# Fitting a helical minibinder to a phasin domain

How does a small, soluble protein grip a surface made largely of oily helices? That is the problem posed by this site on a phasin domain-containing protein from Gammaproteobacteria. Aliphatic side chains offer plenty to bury but little directional guidance, while the scattered polar groups need partners if they are taken out of water.

Target sequence: MSFLTRIEALKDLIQEAVDKGATTVEQIHQTIAAMPLDALEKRGLLEGKASQVRETQAATIGAVYDAIRKVNQEVGDLASGLIESLEDQIAAQKNIGKKD

Starting binder, 85 residues: NKKKKKRAIVKLFLLHTARIILNVVKPNDDDDDDDETKKIKKELKKIFEEVLEKAEELLEEVDPDEETLEALLAALAELEEEASA

All structures and binding outcomes here are computed predictions, not measurements. Each round mutates the binder and compares it with the baseline, the best design so far. The starting design has no reliably predicted position on the target.

## Round 1: D32->G/I47->E

What happens when a loop aspartate becomes glycine and a helix 2 isoleucine becomes glutamate?

Result: The pair comes out ahead in the prediction and becomes the baseline. The binder now docks in a defined way, with its E47 against target P36 and A39. G32 makes no lasting contact, but neither mutation is tested alone, so the credit cannot be divided.

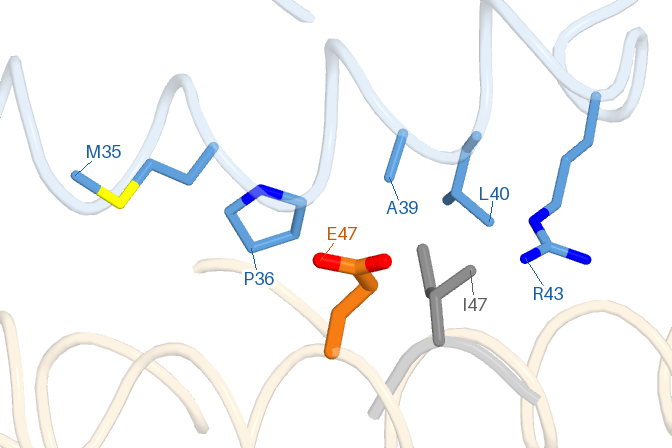
Binder I47->E, with the old side chain gray, the new one orange, and target M35, P36, A39, L40 and R43 blue. Only one of the repeated predictions is pictured each time, with dashes for its possible hydrogen bonds; the text follows the consensus of the predictions, so the two can differ.

## Round 2: V25->F/E36->Y

Do aromatic rings in helices 1 and 2 help?

Result: They are predicted to weaken binding. In the baseline, binder V25 touches target L46, and binder E36 lies near the target's own E47. Although that pairing of like charges is removed, the docking becomes uncertain, perhaps because a ring is too bulky.

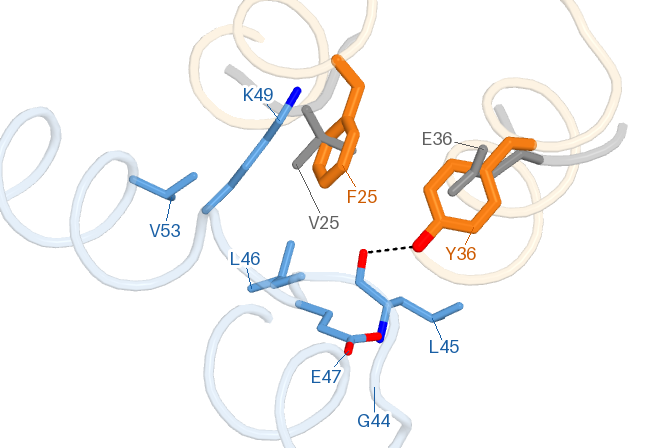
V25->F/E36->Y, with target L45, L46, E47 and K49.

## Round 3: E47->H

Can histidine stand in for the new glutamate in helix 2?

Result: The modelled interaction gets weaker. Glutamate rests on target P36 and A39, whereas the histidine variant has no dependable placement. This single change shows that position 47 matters in this baseline, without revealing whether charge or shape is responsible.

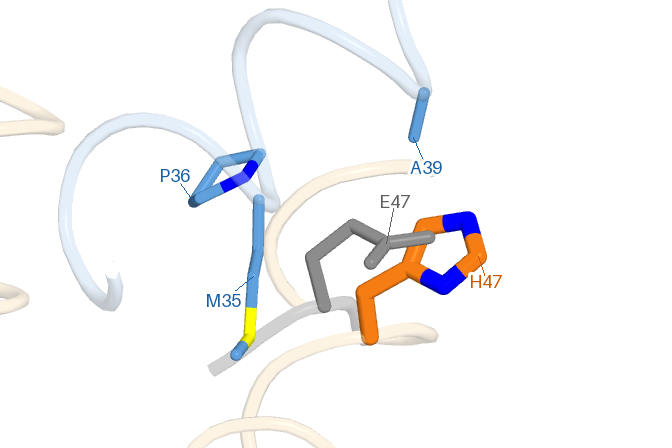
E47->H beside target M35, P36 and A39.

## Round 4: I20->M/V62->K/E67->Y

How does the binder take one mutation in each helix?

Result: This variant falls behind in the prediction. Baseline I20 lies against target T56, Q57 and T60, V62 meets target T24 and I28, and E67 grazes target I14 and V18. Disturbing two nonpolar contacts at once may explain why no clear binding mode survives.

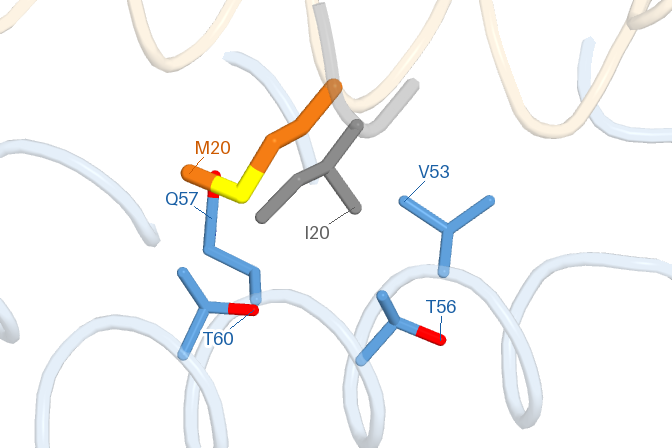
I20->M among target V53, T56, Q57 and T60.

## Round 5: I21->W/P27->Y

What about tryptophan in helix 1 and tyrosine in the following loop?

Result: The pair is predicted to be strongly deleterious, and the docking is no longer trustworthy. Binder I21 nestles against target L37 and L40, while P27 has no regular partner. The indole may crowd those leucines, though losing proline could also alter the loop.

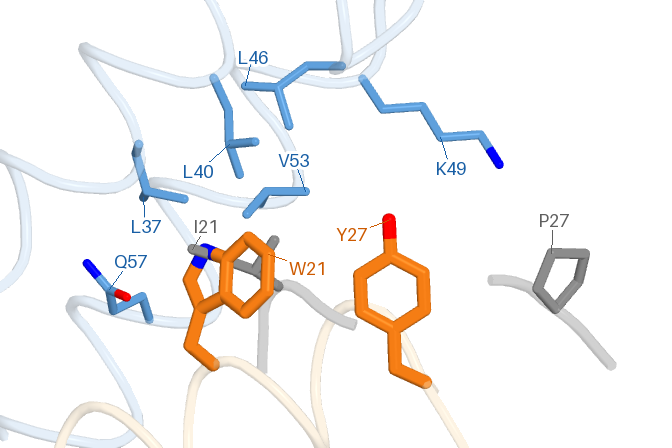
I21->W/P27->Y, with target L37, L40, L46 and K49.

## Round 6: F13->R/E47->L/L58->I

How does adding a charge to helix 1 combine with two aliphatic substitutions in helix 2?

Result: Predicted binding weakens sharply, with no settled arrangement. Baseline F13 covers target V25, H29 and I32, E47 meets target P36 and A39, and L58 touches target I28. Arginine on a mostly nonpolar patch is one plausible cause, but all three contacts change.

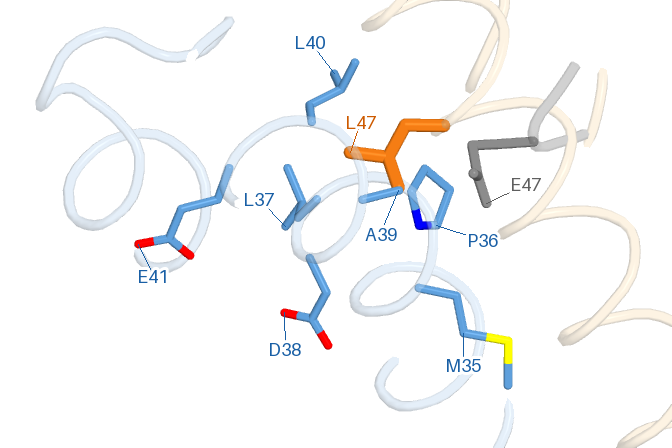
E47->L, overlaid on the earlier design's pose, near target P36, A39 and L40.

## Round 7: L14->E

Is glutamate a useful replacement for this helix 1 leucine?

Result: The mutation is predicted to be deleterious. Binder L14 leans on target I32, and with glutamate the binder cannot be placed reliably. A carboxylate is costly to strip of water, and isoleucine probably offers nothing in return.

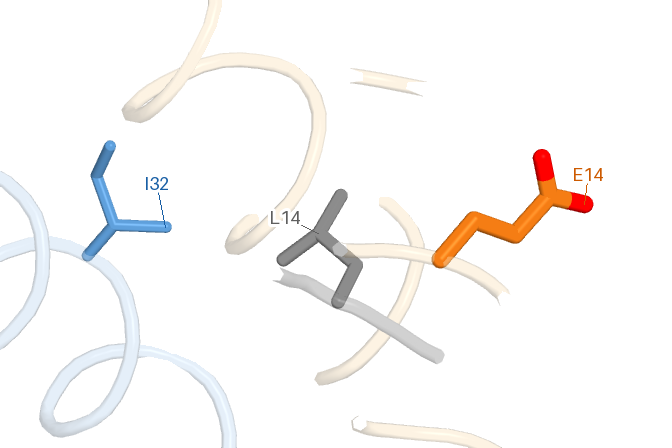
L14->E, overlaid on the earlier design's pose, beside target I32.

## Round 8: E47->A/A55->L

What if one helix 2 side chain shrinks while another grows?

Result: The design comes out behind in the prediction, its placement in doubt. Baseline E47 reaches target P36 and A39, and A55 sits against target I32. Alanine may fall short at the first site, or leucine may overfill the second.

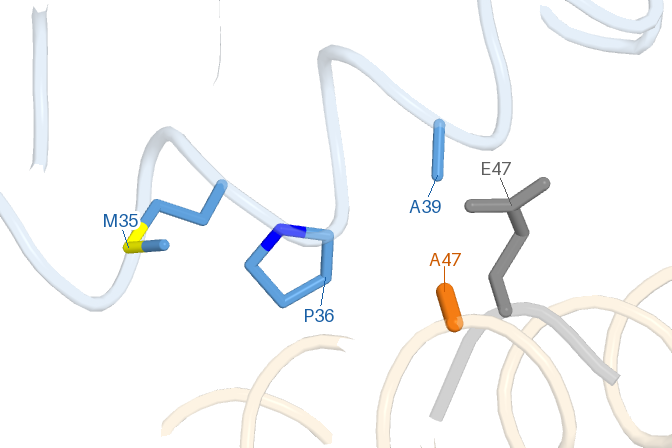
E47->A near target M35, P36 and A39.

## Round 9: F13->T

What follows from trading a helix 1 phenylalanine for the smaller threonine?

Result: The modelled interaction gets stronger, and T13 joins the baseline. Where F13 covers target V25, H29 and I32, threonine meets target I32 and A33, and the binder shifts. Binder L14 gains target P36, while binder E47 leaves that proline and forms a salt bridge with target R43. Binder A55 and L59 lose target I32 and V25, respectively. The smaller residue seems to let the helices settle more favorably.

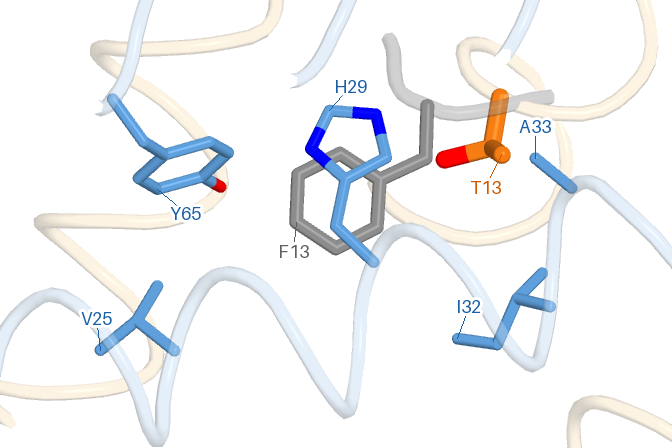
F13->T, with target V25, H29, I32 and A33.

## Round 10: V51->K/A75->S

Do lysine in helix 2 and serine in helix 3 suit the shifted binder?

Result: The variant lands far behind in the prediction and lacks a credible docking. Baseline V51 lies on target M35 and P36, and A75 on target Y65. Burying lysine's charge looks like the greater disturbance, although this round does not separate the two.

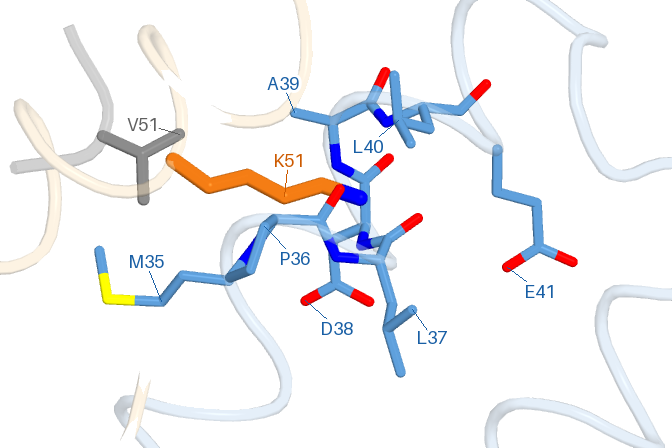
V51->K, overlaid on the earlier design's pose, near target M35, P36 and A39.

## Round 11: E47->I/K54->E

What happens if isoleucine returns to position 47 while a charge further along helix 2 is reversed?

Result: The pair is predicted to be neutral, so the baseline stays. Binder I47 keeps target L40 and R43 but gives up target A39 and the salt bridge. Position 54 only brushes target M35 either way. Rearranged packing, including binder L58 on target T31 and M35, may offset the loss.

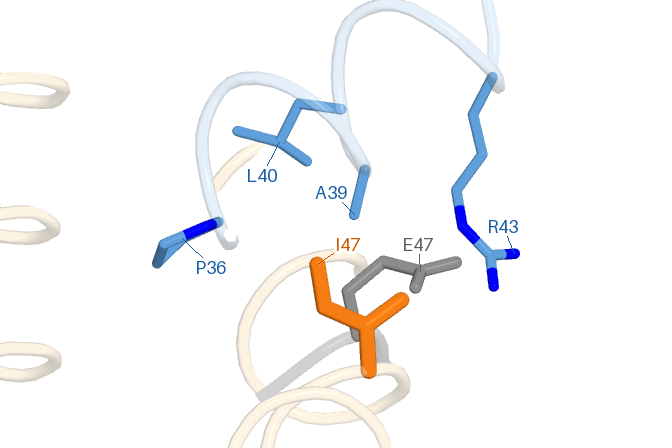
E47->I among target P36, A39, L40 and R43.

## Round 12: L72->F

Does a larger hydrophobic residue in helix 3 pay off?

Result: Phenylalanine is predicted to weaken binding. Both side chains touch target V25, I28 and H29, so the ring finds no new partner. Elsewhere some packing is gained, but binder A71 loses target V25, binder E47 packs less on target R43, and binder E36 approaches the like-charged target E47. The extra bulk may nudge the whole interface.

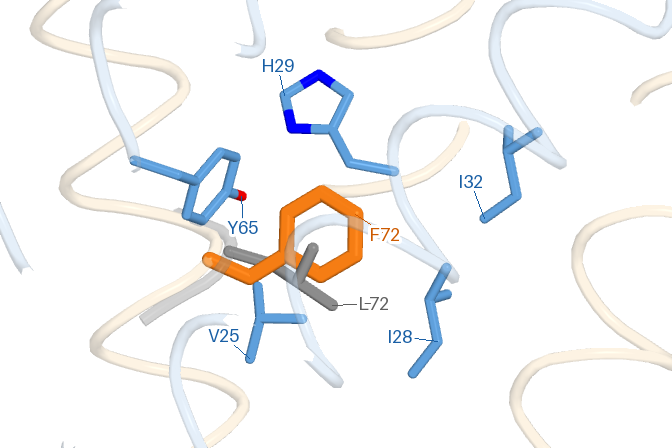
L72->F against target V25, I28 and H29.

## Round 13: I21->L/P64->E

How does an isomer swap in helix 1 fare alongside a loop glutamate?

Result: The modelled interaction gets much weaker, leaving no convincing complex. Baseline I21 contacts target L37, and P64 skims target I28. Either isoleucine's branching or proline's rigidity could matter; the contacts do not say which.

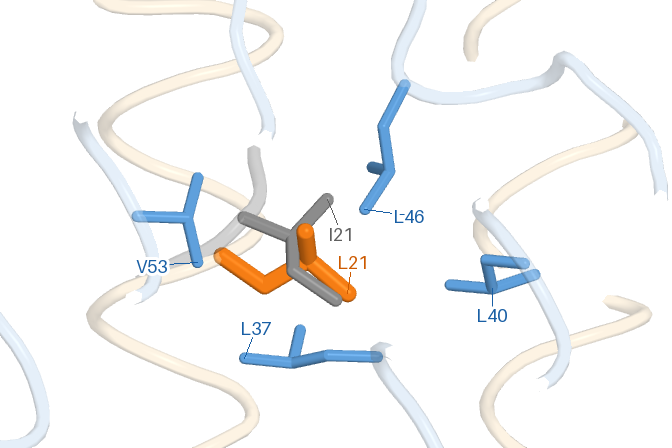
I21->L, with target L37, L40, L46 and V53.

## Round 14: E36->R/K54->G/L79->E

What do arginine and glycine in helix 2, plus glutamate in helix 3, accomplish?

Result: Together they come out behind in the prediction. Binder position 36, previously unengaged, forms a salt bridge with target E47. Binder E79 hydrogen-bonds to target H29 and keeps target T60, but loses leucine's contact with target V64. Position 54 still grazes target M35. Lost nonpolar packing, or a helix loosened by glycine, may outweigh the new polar bonds.

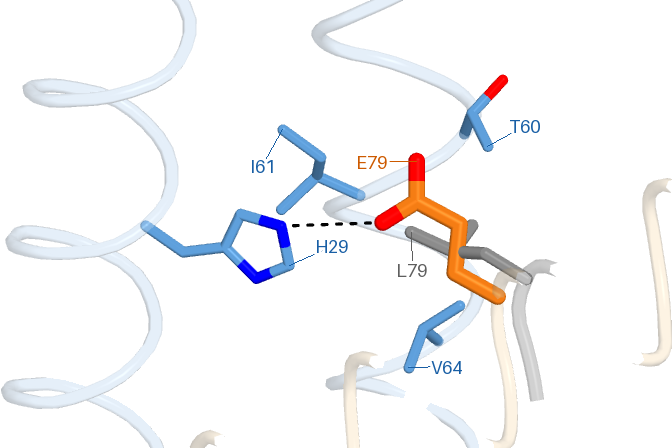
L79->E near target H29, T60, I61 and V64.

## Round 15: L44->P/A55->I/L72->V

How do three nonpolar substitutions across helices 2 and 3 perform?

Result: They are predicted to weaken binding greatly, and the binder's position becomes unclear. Baseline L44 touches target L40, A55 touches target M35, and L72 spans target V25, I28 and H29. Proline is a natural suspect because it breaks helical hydrogen bonding, but the other two mutations also reshape contact points.

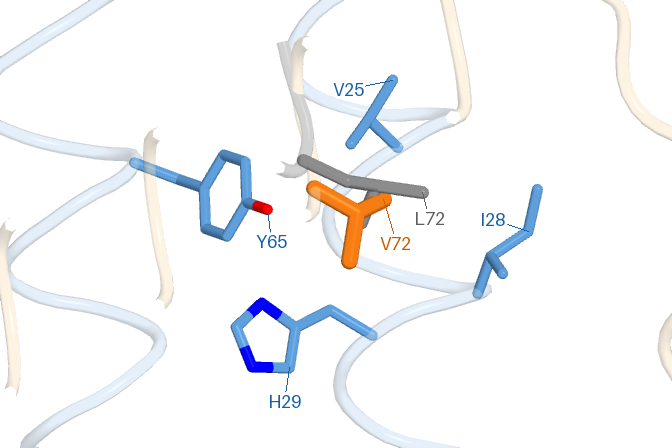
L72->V, with target V25, I28, H29 and Y65.

## Round 16: V51->S/L59->F/L76->E

Can serine and phenylalanine in helix 2 work with glutamate in helix 3?

Result: The combination is predicted to be deleterious. Binder S51 hardly reaches target M35 and P36, which valine covers. F59 adds target I28 to its contact with target I32, and E76 adds a hydrogen bond to its existing neighbor, target H29. Other contacts reshuffle, with binder I21 losing target L37. Thinner packing at position 51 may cost more than the additions return.

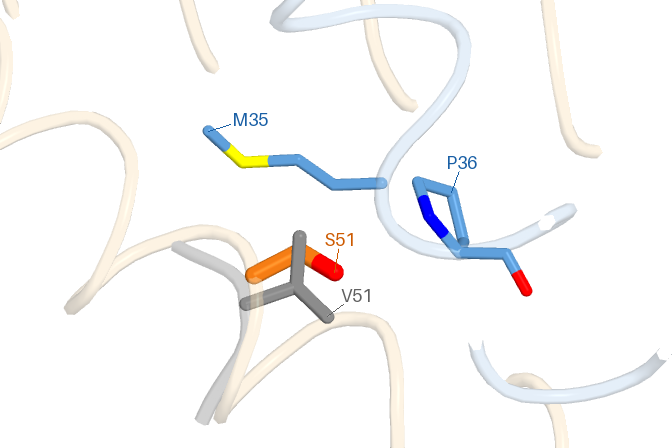
V51->S beside target M35 and P36, with the old binder overlaid on the new pose.

## Round 17: T17->S/E47->I

What if isoleucine at 47 is paired with removing a methyl group in helix 1?

Result: The pair is predicted to strengthen binding, and both mutations carry forward. Like threonine, binder S17 touches target P36 and hydrogen-bonds to target Q57. It loses target L37 but gains packing and a backbone hydrogen bond at target A33. Binder I47 lies on target L40 and R43 without the salt bridge, and binder E43 now joins it there. Since E47->I is part of a neutral pair in round 11, serine may drive the gain, though it is never tested alone.

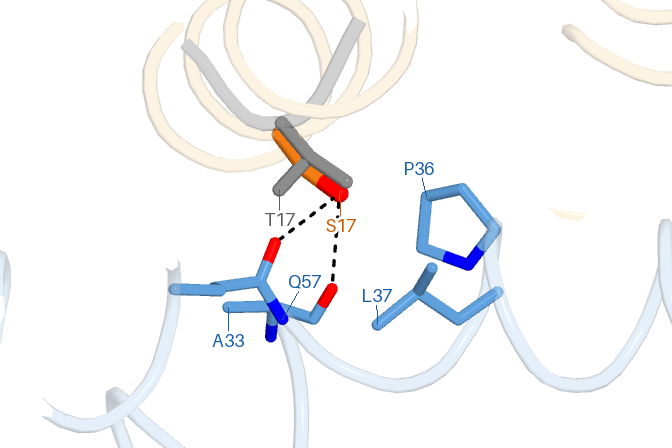
T17->S among target A33, P36, L37 and Q57.

## Round 18: V24->L/L79->I

Do two conservative aliphatic swaps in helices 1 and 3 refine the fit?

Result: The modelled interaction weakens. Binder position 24 keeps target Q52, V53 and T56, while position 79 keeps target I61 and V64 but loses target T60. Binder S17, I20 and E43 also lose packing, suggesting that small shape changes spread along the helices.

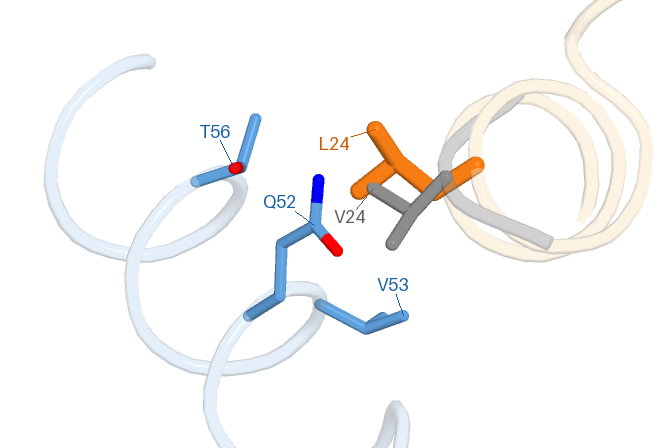
V24->L against target Q52, V53 and T56.

## Round 19: D33->E/A71->M/A75->S

What comes of lengthening a loop acid and replacing two helix 3 alanines?

Result: The trio comes out ahead in the prediction and is kept. Where A71 touches only target V25, methionine also reaches target A22, Y65 and I68. Binder S75 stays against target Y65 and adds a hydrogen bond, while position 33 remains unengaged. Both helix 3 mutations plausibly contribute, and serine's presence here points toward V51->K as the trouble in round 10.

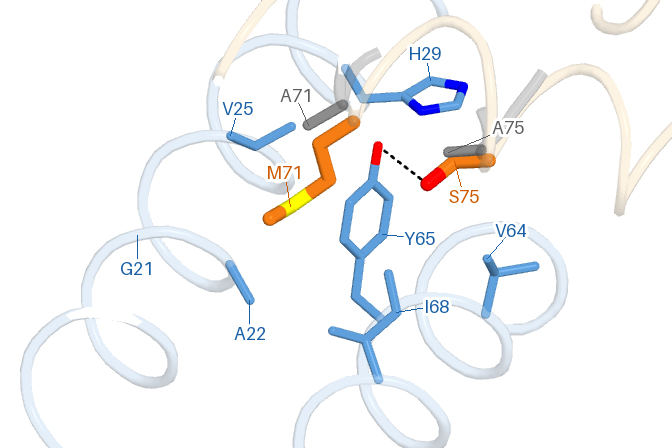
A71->M/A75->S, with target A22, V25, Y65 and I68.

## The resulting design

The best design is that of round 19, carrying F13->T/T17->S/D32->G/D33->E/A71->M/A75->S, with position 47 back at its original isoleucine. It comes out far ahead of the start in the prediction, with a confidently modelled interface.

Final sequence: NKKKKKRAIVKLTLLHSARIILNVVKPNDDDGEDDETKKIKKELKKIFEEVLEKAEELLEEVDPDEETLEMLLASLAELEEEASA

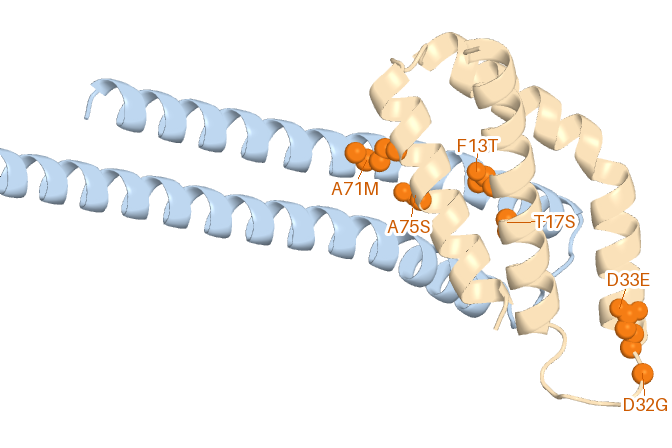
The final complex, with the target pale blue, the binder pale orange, and side chains that differ from the start as orange spheres.

## What this target wants from a binder

The predictions favor a closely fitted, mostly aliphatic face across three helices. On helix 1, they favor a small threonine at 13 and a serine at 17 that bonds to target Q57 and the backbone of target A33. Binder L14, I20, I21 and V24 supply the surrounding nonpolar packing.

On helix 2, binder L44, V51, L58 and L59 cover the target stretch from T31 to L40. Position 47 accepts glutamate or isoleucine once T13 is present, and in the final model binder E43 and E50 form salt bridges with target R43. On helix 3, the favored pattern is a long, flexible methionine at 71, a small hydroxyl at 75 facing target Y65, and leucines at 72, 76 and 79.

The predictions disfavor glutamate at 14 and phenylalanine at 72. Combined mutations also suggest avoiding charges at other nonpolar contacts, bulky rings at 21 or 25, and proline or glycine within helix 2. New polar bonds appear most useful when they leave the neighboring hydrophobic packing largely intact.